A glutamate on one strand of the target, a TF-B3 domain-containing protein from Vigna, met the starting nanobody through several backbone hydrogen bonds. The target sequence may represent only one domain of the protein, and residues are numbered sequentially along each chain, not by an antibody scheme.

Target sequence: MRSNSNESQNFEGSSDNCFCYQECLIHENDHNASYSPHLANYRNYVLYHSEERIEKKLTKSDVNVNLNRLLFNKKEVEKYFLPMLKAEDDIEEGVEVCAYDDDGNLYSLIFKKWANKYYVLNGEWKIVFENHKLQIDDMIKTWMFRHSKHTKLCLALEFEKIERQS

Starting nanobody: QVKLQQSGGGLVQPGGSLRLSCAASESISGPFTMGWYRQAPGNQRELVATIGRLGITNYADSVKGRFTISRDNAKNTVYLQMNNLEPGDTAVYYCNLIIFRSIDDDDEYWGQGTQVTVSS

Structure prediction before any mutation:
């Protein structure tokens, strides 16, 4: 019987300080359950996760239907998300991720390095911001983790909408 | 319930080519990973290649540059084009599909397997 949920191919080539050889530290962040309530009930499905969430105030371009991409701050990605990659993940071609929102919806997104200097999410990003009616200045919080069963790279998405005059 | 029907395979000389097919019995609307694993006698099953809903592919190092996975969305079928085959590629090849439904719920399906033999 083959399982595609293989932990720990070696991916310590970048020598970032987030490399754990296996899932031995999955419970060191028990209090991370307070960061995302819907993940508090699913910590057995989190093999390991990014040290911090990346929070971004959405720009006009992030919610532009013709661009279909969320742009991240480069230094935050390099510090918090890149250590999550395995050797087989190719950020230049893109890494397909499962994204989960607070409502239990799933999306396919691509985490990709673009133009040799930008990090973006695309794929079904347009569907995300349309479903949640996100607009400029709304906040998105993204927390990256590896799923404990299938080891796919995943994101937890949370949104914080500003109040607007109707 | 999704069923996976494999076709292709067989006997080929070193340096030859084969194409494997795997058809899913229904379309898949949500996130998934579909791909190929292989198992030689006495060995554990190992990943060969995968393709996701958005077309992102991954390959085992041992097959990079020689194997290509692709998908025909209209037919719900994935293909594995295997070029420059080596005796070490001899194995039973299994199609795999994982449908992701929620963080704690996914469905996994396996094809019946097909033999690939590369005779030296």

That glutamate, target E96, engaged R53, L54 and I56 of the binder's CDR2. Binder P31 in CDR1 rested on target L106 and Y107, while CDR3 reached a largely aromatic patch that included target Y42, Y45, Y100 and F145. All structures and binding changes were computed, and none was measured in the laboratory. At each step, a script applied one or more swaps to the best design so far, the current lead.

The predicted effect of the first swap, S102M, on binding was detrimental. The CDR3 serine had only grazed target Y100 and L106, whereas methionine packed against both, reached C98 and H147, and made a backbone hydrogen bond to H147. Although other contacts also appeared, binder I103 lost target Y100 and F145, and binder I56 lost its hydrogen bond to target E96. The larger side chain may have displaced more useful interactions, and serine was kept.

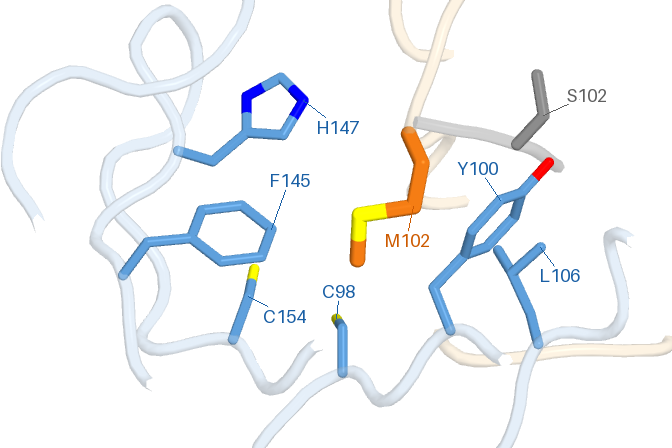
S102M, with the old side chain in gray, the new one in orange, and target residues including C98, Y100, L106 and H147 in blue. Only one of the repeated predictions is pictured each time, with dashes for its possible hydrogen bonds; the discussion ignores those that don't recur across predictions.

The model suggested that I98L did not appreciably affect recognition of the target. Isoleucine at this CDR3 position had no steady partner, and its isomer leucine reached target H150. The added contact was apparently worth little, so the starting design remained the current lead.

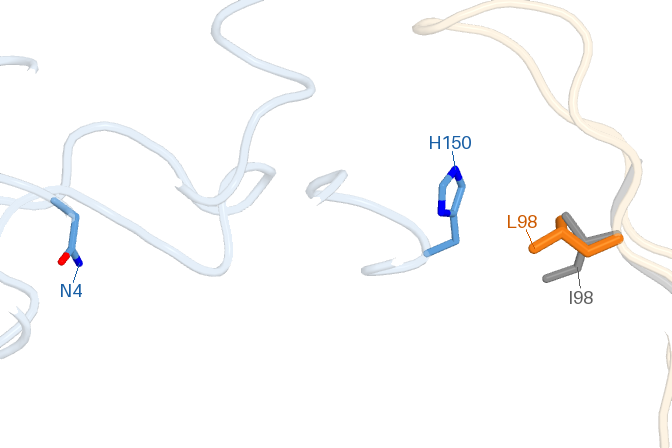
I98L beside target N4 and H150.

Under L54F, the modelled interface became neither stronger nor weaker. The CDR2 leucine lay against target E96, S108, L109, I110 and G123. Phenylalanine kept all but L109 and preserved the backbone hydrogen bond to E96, while binder P31 lost target Y107. This surface seemed to accept either hydrophobic side chain, and the swap was not adopted.

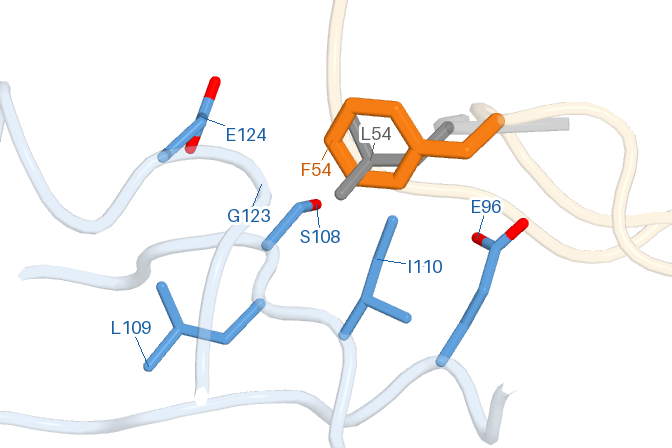
L54F among target E96, S108, L109, I110 and G123.

With T33Y+R53H+L54F+F100R, the binder was expected to bind far less tightly. The variant could not be placed reliably on the target, so its contacts were unknown. Previously, binder T33 had brushed target K152, binder R53 had formed a salt bridge with target E124, and binder F100 had lain against target C98, H150 and K152. An arginine near that lysine may have been repelled, but no single swap could be blamed, and the set was dropped.

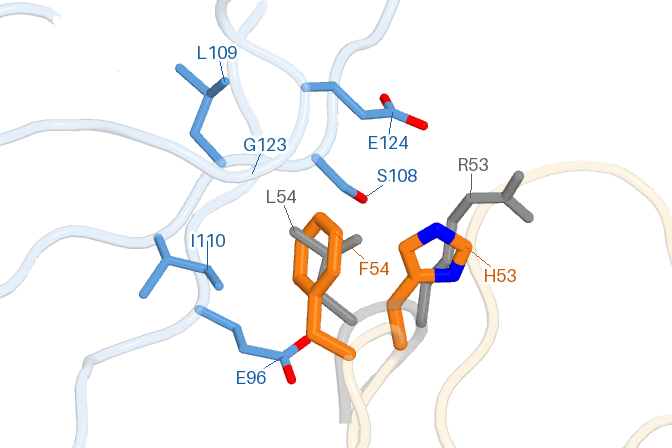
L54F and R53H near target E96, S108, I110 and E124.

Compared with the current lead, the R53Q variant was predicted to bind about equally well. Glutamine retained the backbone hydrogen bond to target E96 and replaced the salt bridge to target E124 with hydrogen bonds to E124 and S108. A neutral polar group could apparently stand in for the charge, but it offered no advantage, and arginine stayed.

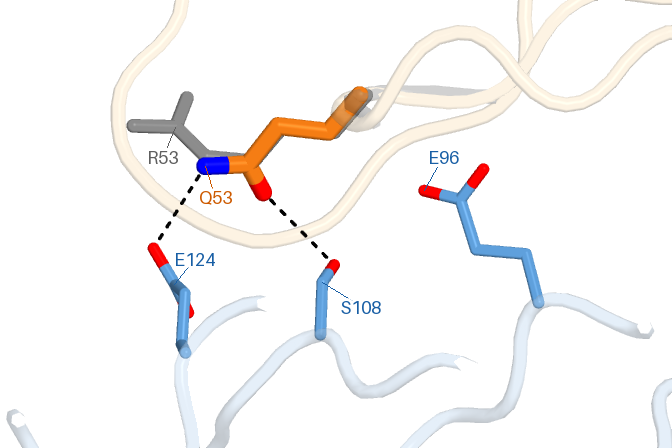
R53Q with target E96, S108 and E124.

The effect of F100Y on computed binding was favorable. This CDR3 residue packed against target C98, H150 and K152 both before and after the swap, so the contacts did not explain the gain. A hydroxyl may simply suit a ring lying beside polar histidine and lysine side chains. The variant became the current lead.

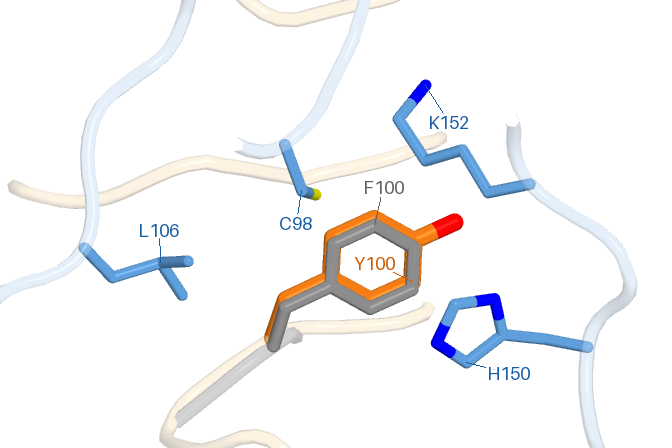
Binder F100Y with target C98, L106, H150 and K152.

The model indicated that R53N+L54I+S102N+D104W greatly hindered recognition. In CDR2, the shorter N53 lacked the salt bridge to target E124, and the β-branched I54 lost target S108, L109 and G123, although both kept their backbone bonds to target E96. In CDR3, N102 made only glancing contact, and W104 lay on target Y42 and Y45 as aspartate had. Packing of binder P31 on target Y107 and of binder D106 on target K149 also disappeared. The thinner CDR2 interface was a plausible cause, and the swaps were discarded.

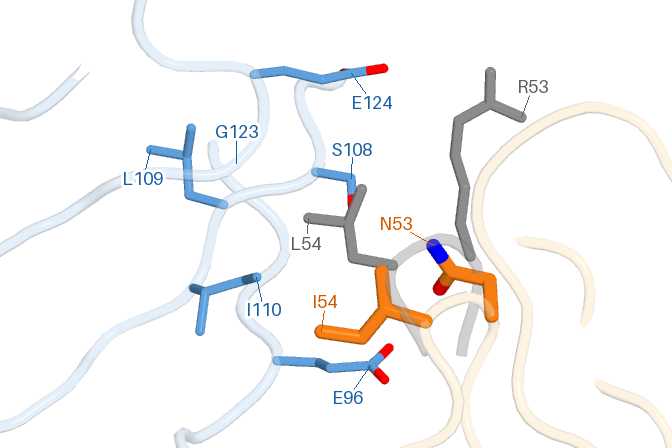
L54I and R53N near target E96, S108, L109, I110, G123 and E124.

Under P31E+S102G+I103E+D106Y, the predicted interface became far weaker, and no reliable arrangement of the complex emerged. In the current lead, binder P31 lay along target L106 to S108, S102 hardly met the target, I103 sat in the aromatic patch, and D106 paired with target K149. Placing glutamates on two largely nonpolar surfaces while removing a salt bridge could account for the result, though these effects were not separated. The lead was unchanged.

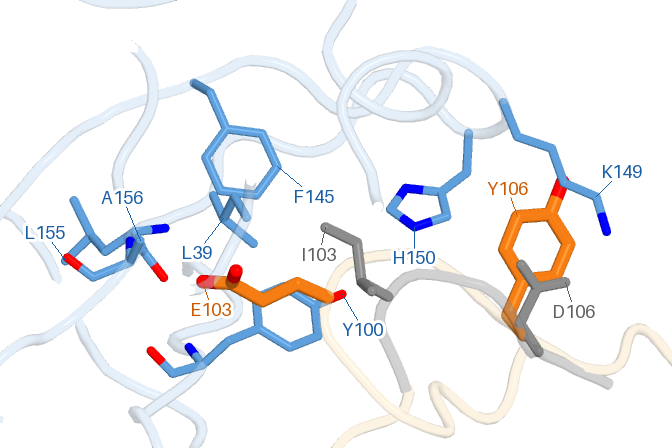
D106Y and I103E, laid onto the earlier design's pose, with target L39, Y100, F145, K149 and H150.

With G30N+R53K+R101V+D104E, the binder was expected to bind more tightly. K53 preserved the bonds to target E96 and E124 and added packing against target S108. Binder position 30 still had no steady partner, 101 still skimmed target L106, and 104 stayed on target Y42 and Y45. Elsewhere, target C98 gained contact with binder P31 and lost it with binder Y100, and binder D106 stopped packing against target K149. Lysine showed the clearest local change, but its contribution was not isolated. All four swaps were carried forward alongside F100Y.

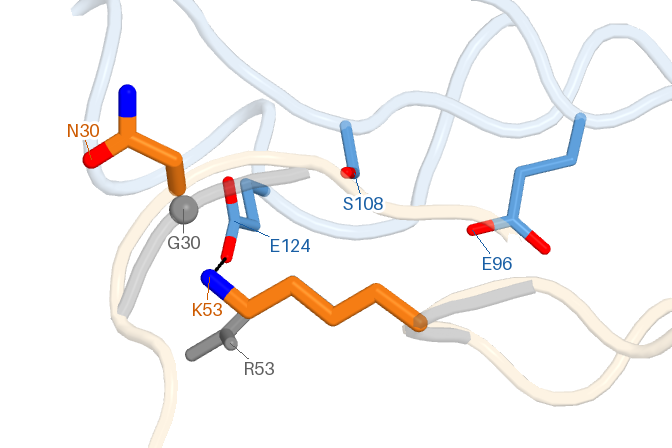
R53K and G30N, shown with target E96, S108 and E124.

Set against this lead, the K53R+I56V+I103E+E104Y variant was predicted to bind much more weakly. Binder R53 gave up target S108, V56 gave up target G94, and Y104 gave up target Y42. Binder E103 kept its backbone hydrogen bond to target H147 but lost target Y42 and F145. Burying a carboxylate among aromatic rings is generally costly, which made I103E a likely but unproven contributor. None of the swaps was retained.

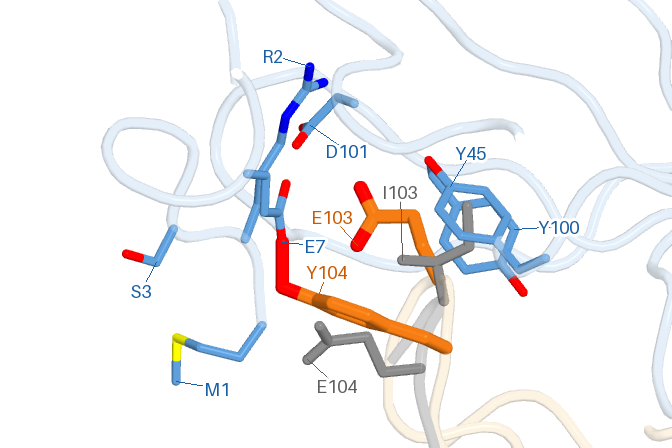
I103E and E104Y with target residues including R2, E7, Y45 and Y100.

The predicted effect of P31W on binding was strongly detrimental. The CDR1 proline had fitted against target C98, L106 and Y107, whereas tryptophan touched L106 and S108. Binder K53 also lost its packing on target S108, and binder I56 its hydrogen bond to target E96. The swap thus appeared to disturb CDR2 as well as its own site, and proline was kept.

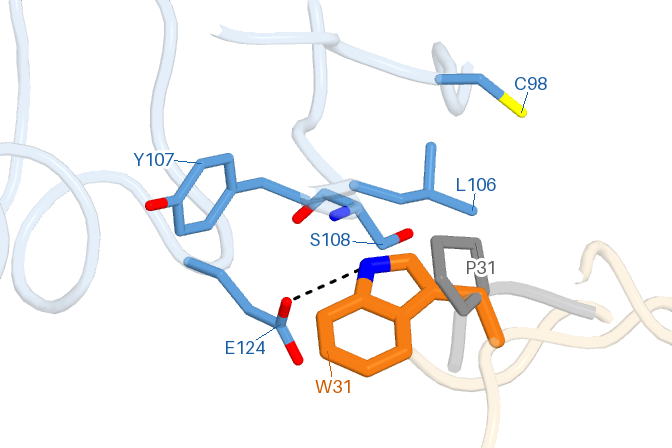
P31W beside target C98, L106, Y107 and S108.

According to the model, T33I+N58K+I98D+D107A hindered recognition of the target. Two faint contacts became firmer, as binder I33 packed against target K152 and binder K58 formed a salt bridge with target E88. Binder Y100 also regained target C98, while binder positions 98 and 107 had no steady target contact before or after. These contacts did not explain the decline, although the altered charges may have affected the shape of CDR3. The current lead stood.

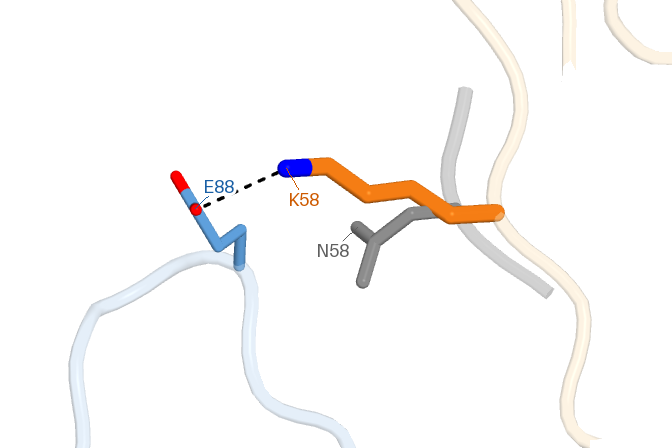
N58K with target E88.

Under P31I, the computed interface became much weaker. Isoleucine kept target C98 and L106 but exchanged Y107 for S108; binder K53 lost target S108, and binder Y100 regained target C98. Loss of Y107 alone was an unlikely explanation, since it had been harmless under L54F. Because two quite different hydrophobic replacements fared poorly, proline's compact ring or its constraint on the backbone probably mattered, and it was again retained.

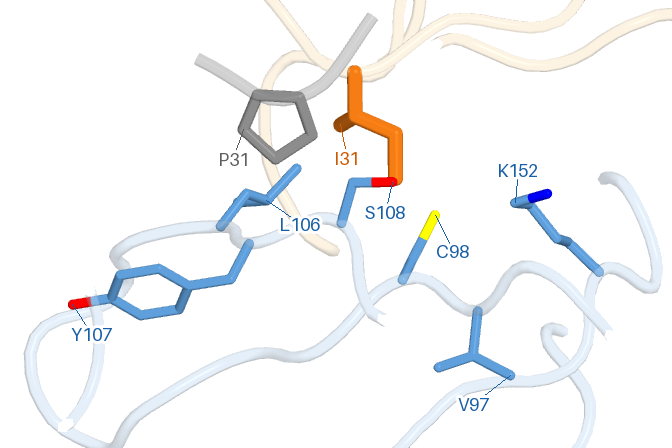
P31I beside target V97, C98, L106, Y107 and S108.

With K53Q+L54F+N58D+I103V, the binder was expected to bind far less tightly. Q53 traded the salt bridge to target E124 for a hydrogen bond and left target S108, while F54 lost target L109. D58 no longer brushed target E88, the smaller V103 fell short of target F145, and binder P31 lost target C98. Q53 and F54 had each been tolerated in the starting design, so suspicion fell on looser packing at 103 or charge repulsion at 58, although small losses could also have accumulated. The set was rejected.

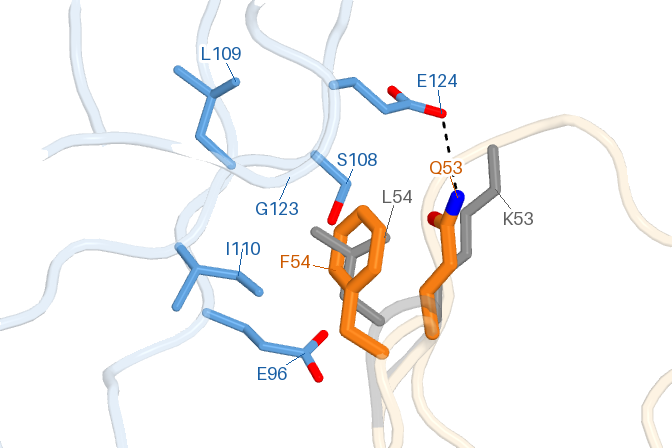
L54F and K53Q near target E96, S108, L109, I110 and E124.

The E104K variant and the current lead were predicted to bind about the same. Lysine lay against target Y42 and Y45 just as glutamate had. Tolerance of a charge reversal suggested that this CDR3 position relied more on packing than on its terminal charge, and glutamate remained.

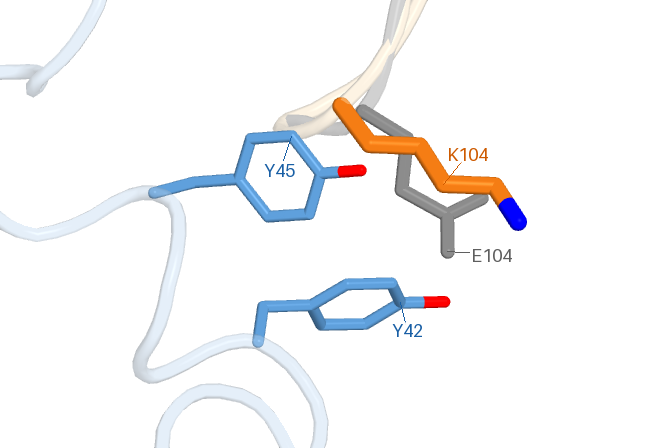
E104K with target Y42 and Y45.

The best design overall was therefore G30N+R53K+F100Y+R101V+D104E. Its predicted binding was far better than that of the starting nanobody, and its interface was modelled with confidence.

Final nanobody: QVKLQQSGGGLVQPGGSLRLSCAASESISNPFTMGWYRQAPGNQRELVATIGKLGITNYADSVKGRFTISRDNAKNTVYLQMNNLEPGDTAVYYCNLIIYVSIEDDDEYWGQGTQVTVSS

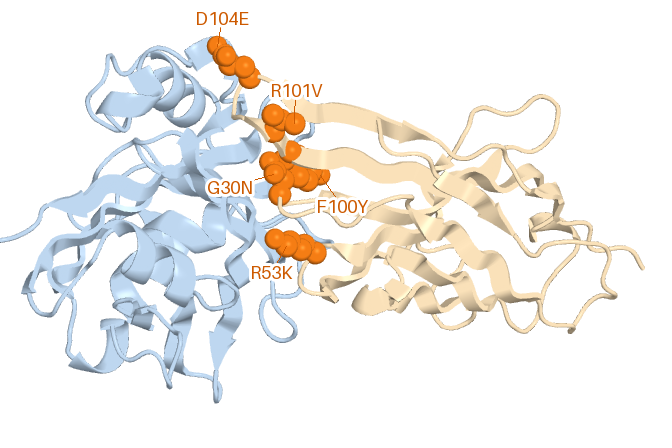
The final complex, with the target in pale blue, the binder in pale orange, and side chains that differ from the start as orange spheres.

Taken together, the predictions favored a binder whose CDR2 residues 53, 54 and 56 made backbone hydrogen bonds to target E96. Position 53 suited a long polar side chain able to reach target E124, lysine in the best design, while 54 and 56 supplied hydrophobic packing around target I110, with leucine or phenylalanine acceptable at 54. In CDR1, proline was preferred at 31. In CDR3, the predictions favored tyrosine at 100 against target H150 and K152, and the best design retained I103 in the aromatic patch and D106 paired with target K149, while 104 accepted either charge. They argued against tryptophan or isoleucine at 31 and methionine at 102, and, less certainly because the swaps came in groups, against a charged or smaller residue at 103. Added contacts alone did not reliably improve predicted binding, particularly when they displaced existing ones.